# Shaping a nanobody interface with CspA

The target was cold shock-like protein CspA: MFKGKVKWFNFQKGYGFITPEDGSKDVFVHRSAVEKAGLSQLSEGQDVSFEKSNNKGKTSAVNLKVE

The starting nanobody, numbered sequentially along its chain, was: EVQLVESGGGVVQPGGSLRLSCAASGFTISQYVMYWYRQAAGIERELIASINVSGKTEYVDSVKGRFTISRDNSENTMYLQMNSLRAEDTGLYYCARLTDDATPSPGGFDESDYYWGQGTLVTVSS

Predicted complex (target, then binder):
């Protein structure tokens, strides 16, 4: 379980990035993960917890929860 | 078994109003994030609005203040109230839900990740 802040999420494009609090590099977040949390959007600066998944060589946020 | 059926499209003058309906079957609409997309001729489908599981709504800037999503969970139906319509609102309007097996896509939007209705045509013309 990682924690971070939403860097940005583009509602129309359906993706964005999370800045982890541990200083590691930004993590891609796709609408599919946001929708599974029951949401359609994330706001810049919003606190989130998440897990990382490697899919097709790309690390993405999954099991997203908004704090 | 998942089906979405849009209705309520028509021809209206600029400044007019329409209410679109999206009847859902095969799933409970309140348990999913639901979307409205539109498609003008010659371009890709454009996300315009969403309603999340808790009922919170999001809109793109071009429709904010003019369009309102709502849902009636007893009828398993979502609505889009469109006011102050403009010529640029002309297009085919779809409701949509992500499929259960959608996964992160590097390109963002992929039409195969959604269940779609057949669309309802809205024409704004003087």
């Amino acid at each position: 379980m990682f924690k971070g802040k939403v860097k940005w999420f583009n509602f129309q494009k359906g993706y964005g990035f999370i800045t982890p609090e541990d200083g590691s590099k930004d993590v891609f977040v796709h609408r599919s993960a946001v929708e599974k949390a029951g949401l359609s959007q994330l706001s810049e600066g919003q606190d989130v917890s998440f897990e990382k998944s490697n899919n097709k060589g790309k690390t993405s946020a999954v099991n997203l929860k908004v704090e | 078994e998942v089906q979405l059926v849009e209705s309520g499209g028509g021809v209206v003058q600029p400044g007019g109003s329409l209410r679109l309906s999206c009847a859902a079957s095969g799933f409970t609409i309140s348990q999913y994030v639901m979307y409205w997309y539109r498609q003008a001729a010659g371009i890709e489908r454009e996300l315009i609005a969403s309603i999340n599981v808790s009922g919170k709504t999001e809109y793109v800037d071009s429709v904010k203040g003019r369009f309102t999503i709502s849902r009636d969970n007893s009828e398993n139906t979502m609505y889009l109230q469109m006011n102050s319509l403009r010529a640029e609102d002309t297009g085919l309007y779809y409701c949509a839900r992500l499929t259960d097996d959608a996964t992160p896509s590097p390109g963002g939007f992929d039409e195969s990740d959604y269940y779609w209705g057949q669309g309802t045509l809205v024409t704004v013309s003087s």

All structures and outcomes described here are computed predictions, and none has been checked in the laboratory.

## CDR3 and CDR2 around target residues 30 to 40

The first candidate carried A102V in the binder's CDR3, where alanine only grazed target S32 and K36. It ranked higher than the start and became the template, the design on which further changes were made. Valine rested against S32, although binder P104 lost its contact with target S60. The added methyl groups probably reached a helical surface that alanine was too short to cover.

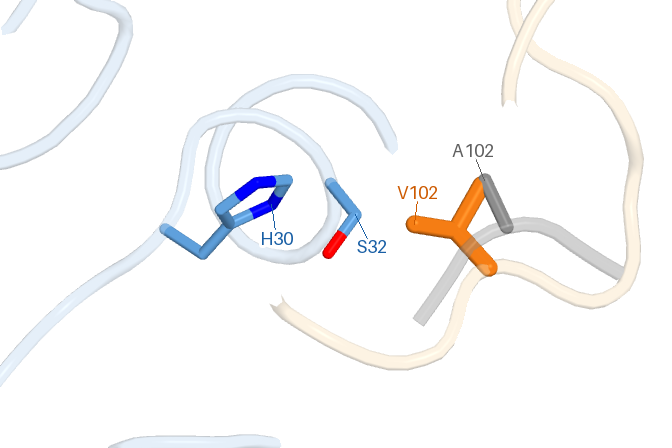
A102V beside target H30 and S32, with the old side chain in gray, the new one in orange and target residues in blue. Throughout, dashed lines are the polar contacts of just the one model drawn; the text goes by what most predictions agree on, which may be fewer bonds.

N52T altered a CDR2 asparagine that lay against target L39. The modelled interface improved, and the change was kept. Threonine still met L39, while binder Y35 gained a hydrogen bond to target E35 and binder L98 gained contact with target S32. Binder V33 lost touch with target G38, L39 and S40. The benefit may therefore have come from a shift in how the binder sat.

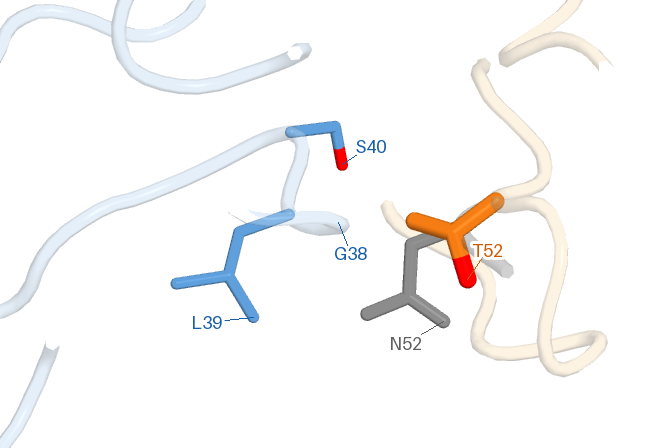
N52T with target G38, L39 and S40.

In CDR3, D113R replaced an aspartate that scarcely reached target H30. Predicted binding was greatly reduced, and the template stayed as it was. No reliable bound arrangement emerged. Reversing the charge near target H30 and R31 may have caused repulsion or disturbed the binder's loop.

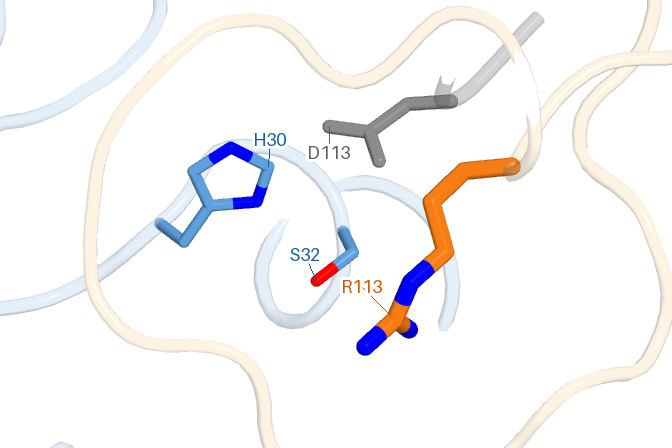
D113R with target H30 and S32.

P104S exchanged the CDR3 proline that leaned on target H30. The predicted effect was negative. Serine only brushed target F28, H30 and S60, and a hydrogen bond gained between binder Y114 and target R31 did not compensate. Proline's ring likely supplied both a contact surface and stiffness in the loop.

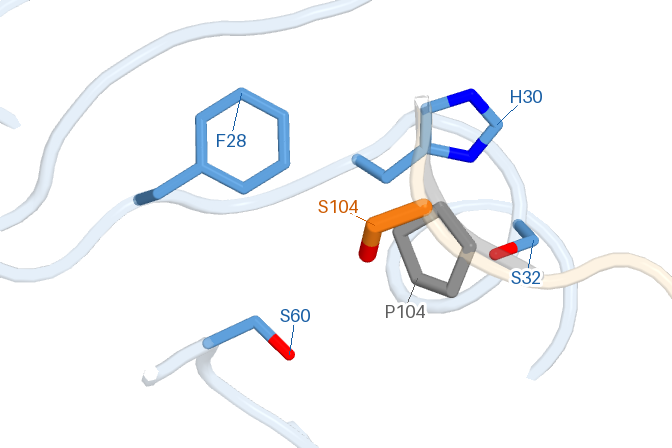
P104S among target F28, H30, S32 and S60.

## CDR1 and CDR2 facing target E35, F11 and S40

V33L lengthened a CDR1 side chain that sat against target E35. This candidate ranked far lower and could not be placed on the target with confidence. Because valine and leucine are both hydrophobic, the likely problem was size or shape.

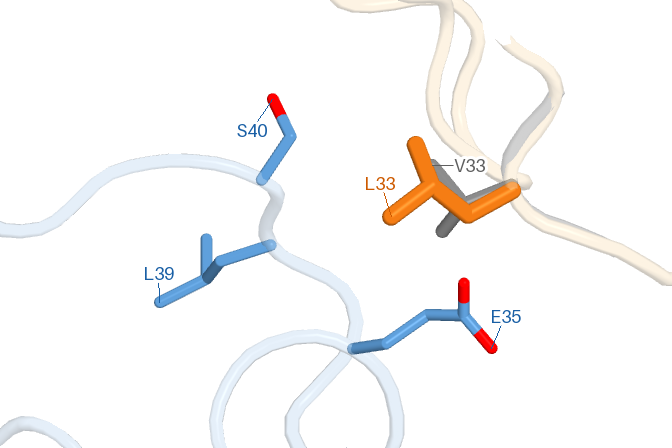
V33L laid onto the template's pose, with target E35, L39 and S40.

Y59K changed a CDR2 tyrosine in marginal contact with target F11. Predicted binding was essentially unchanged, and the template retained tyrosine. Lysine was just as peripheral, suggesting that this side chain contributed little to the interface.

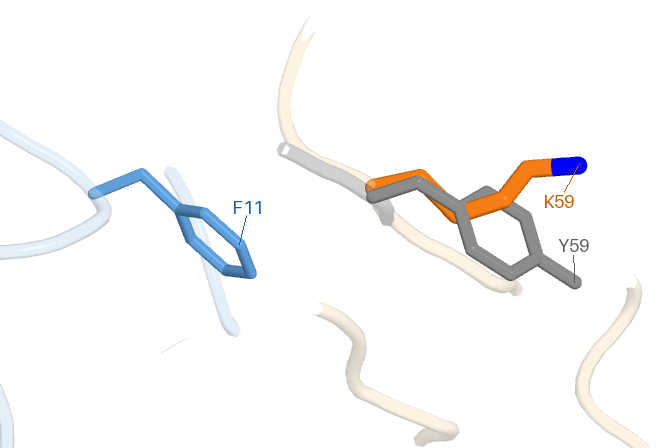
Y59K with target F11.

S50M replaced a CDR2 serine that touched target F11 and hydrogen-bonded to target S40. The modelled interface deteriorated. Methionine contacted both residues but lost the hydrogen bond. Binder E58 formed its own bond to S40, and binder T52 traded target L39 for S40, yet this rearrangement apparently could not substitute for a small, well-placed hydroxyl group.

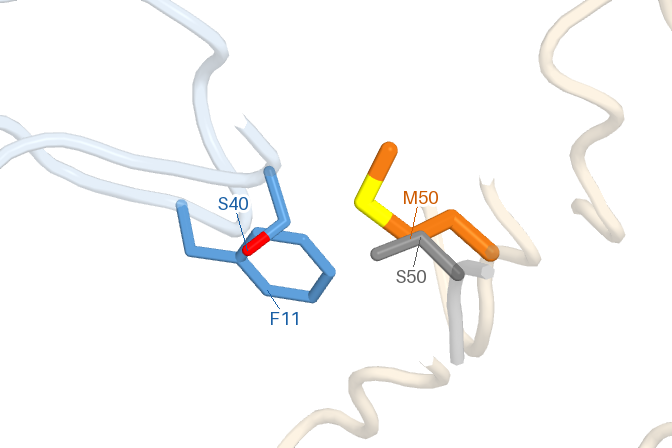
S50M with target F11 and S40.

## The target loop from F11 to K13

F109V changed a CDR3 residue whose backbone hydrogen-bonded to the backbone of target K13. The predicted effect was strongly positive, and this candidate became the template. Valine preserved that bond and added contact with target R31. Binder Y114 gained a hydrogen bond to R31, and binder Y35 settled against target E35. At target Q12, a hydrogen bond from the backbone of binder L47 replaced one from binder E46, and contact with binder V60 disappeared. The smaller side chain may have let the surrounding interface seat better.

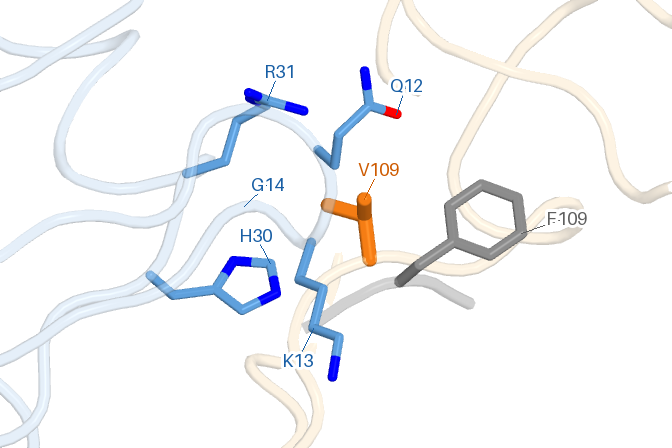
F109V with target Q12, K13, G14, H30 and R31.

E58M replaced the CDR2 glutamate lying against target F11 and Q41. The change was predicted to be highly deleterious, and it left no dependable model of the complex. Methionine has a similar length, so the loss of the charged, polar tip was a plausible cause, though the contacts did not establish this.

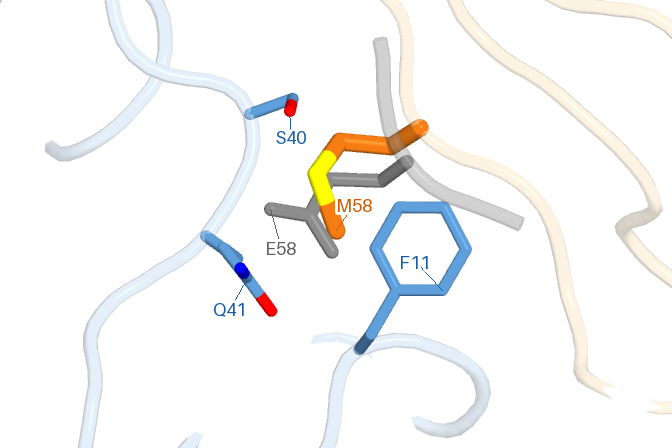
E58M with target F11, S40 and Q41.

## The target helix and its flanks

V33Y put an aromatic ring in place of the CDR1 valine next to target E35. Predicted binding was sharply reduced. As with leucine, the binder's position became uncertain, supporting the idea that this site had little room to spare.

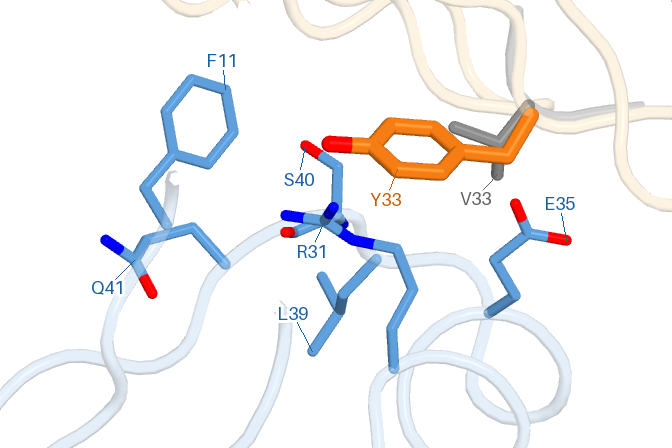
V33Y superimposed on the template's pose, with target F11, R31, E35, L39, S40 and Q41.

P104H substituted histidine for the binder proline resting on H30, a strand residue of the target. It ranked far below the template. Histidine still contacted H30, so the contacts alone did not explain the drop. Taken with the serine result, this suggested that proline's compact shape or backbone constraint mattered.

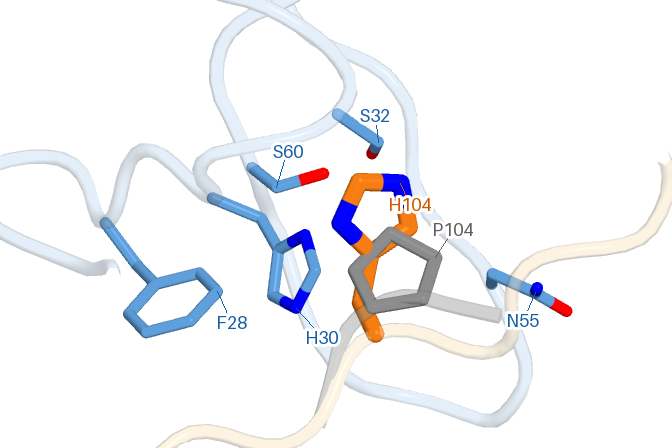
P104H among target F28, H30, S32, N55 and S60.

S50I introduced a branched hydrophobic side chain where binder serine met target F11 and bonded to target S40. The modelled interface deteriorated markedly. Isoleucine touched both without the hydrogen bond. Binder T52 gained contact with S40, but binder Y35 and L98 lost their packing against target E35 and R31, respectively. Like methionine, isoleucine removed a hydroxyl and added bulk, and either could have been responsible.

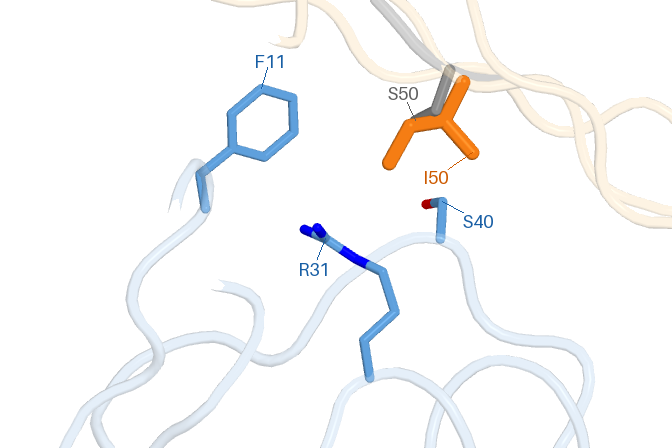
S50I with target F11, R31 and S40.

V33H placed a polar ring at the CDR1 position adjoining target E35. The predicted effect was strongly negative. Histidine nevertheless hydrogen-bonded to the backbone of E35 and lay against target E35, G38 and L39. Accommodating the ring probably cost more than those new interactions returned.

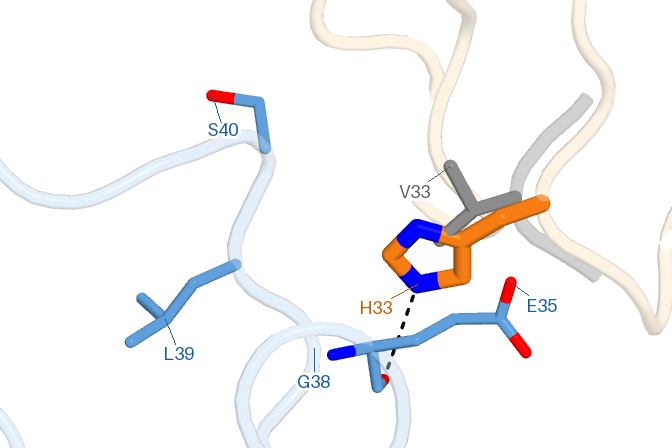
V33H with target E35, G38, L39 and S40.

T52N restored the original CDR2 asparagine where threonine touched target L39. The change was predicted to be roughly neutral, so threonine stayed. Asparagine kept the L39 contact, binder V33 regained target G38 and L39, and binder V53 formed a backbone hydrogen bond with G38. In exchange, binder Y35 lost both its bond and its packing with target E35. These arrangements seemed to balance, and threonine's earlier advantage may have depended on the background before F109V.

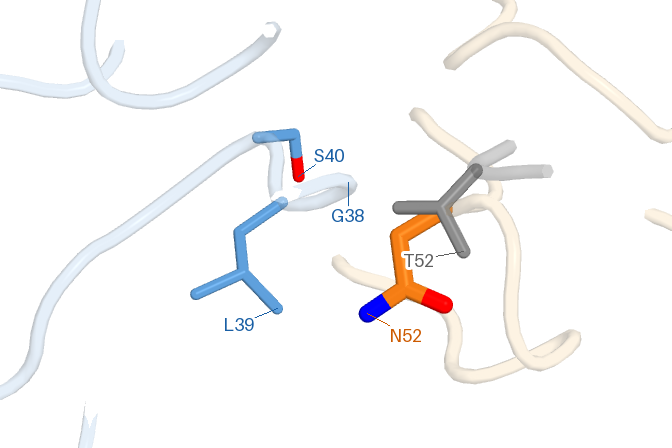
T52N with target G38, L39 and S40.

V33G removed the binder side chain that lay against target E35. This candidate ranked lower. Glycine hardly reached E35, and binder Y35 also lost its packing there, although binder T52 picked up target S40. With the larger replacements faring worse still, valine appeared to be about the size this space allowed.

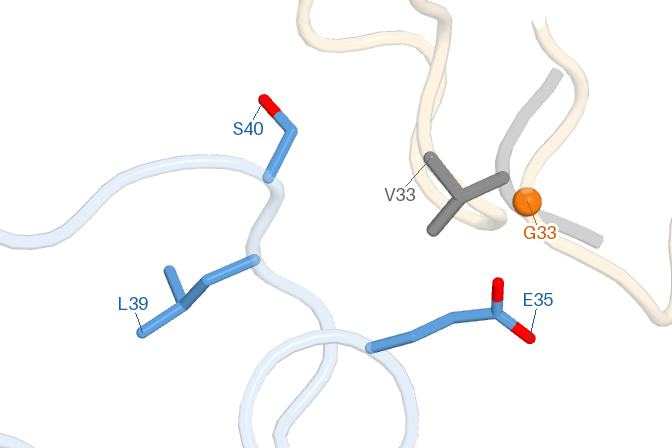
V33G with target E35, L39 and S40.

Y35E replaced the CDR1 tyrosine that lay across target R31 and E35 and hydrogen-bonded to the latter. Predicted binding was severely reduced, with no trustworthy placement of the binder. The change removed a broad ring and a hydrogen-bond donor, and it probably set a negative charge against the target's own glutamate.

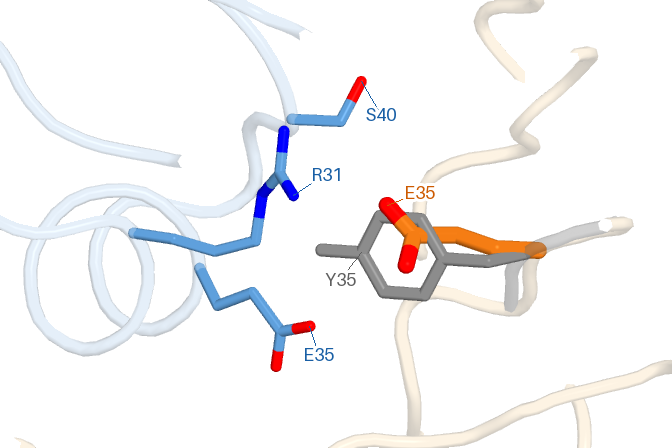
Y35E overlaid on the template's pose, with target R31, E35 and S40.

## CDR3 beside target K13 and Y15

G107H added a side chain to a CDR3 glycine that only skimmed target K13 and Y15. The candidate ranked about level with the template and was not adopted. Histidine made similarly faint contact, suggesting that this edge offered room but little to engage.

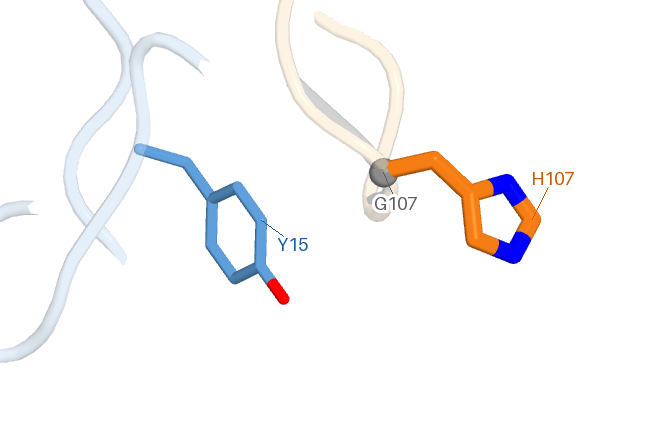
G107H with target Y15.

## The interface as a whole

The best design combined A102V, N52T and F109V. It ranked far higher than the start, and its interface was predicted with confidence.

Its sequence was: EVQLVESGGGVVQPGGSLRLSCAASGFTISQYVMYWYRQAAGIERELIASITVSGKTEYVDSVKGRFTISRDNSENTMYLQMNSLRAEDTGLYYCARLTDDVTPSPGGVDESDYYWGQGTLVTVSS

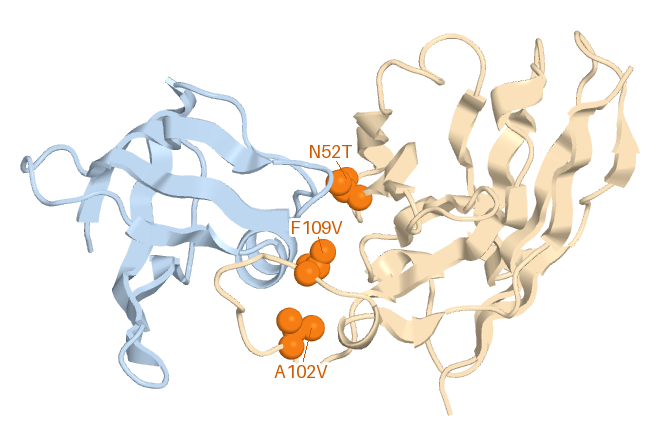
The final complex, with the target in pale blue, the binder in pale orange and side chains that differ from the start as orange spheres.

Along the target's helix, the predictions favored a close fit. Binder Y35 supplied a ring against target R31 and E35, plus a hydrogen bond to E35, with support from binder L98 and Y114. Valine suited binder positions 33, 102 and 109, facing target E35, S32 and R31, respectively. Proline was preferred at 104 against target H30, while the backbones of binder G108 and V109 bonded to target H30 and K13.

At the target's loops, the predictions favored polar CDR2 residues: a small serine at 50 to bond with target S40, glutamate at 58 beside target F11 and Q41, and threonine or asparagine at 52 against target L39. The binder's framework residues L47 and V60 provided hydrophobic cover for F11. Binder positions 59 and 107 tolerated the changes tried, without benefit.

The binder changes to avoid, according to these models, were enlarging or removing the side chain at 33, placing hydrophobic bulk at 50, giving up P104, and introducing glutamate at 35, methionine at 58 or arginine at 113.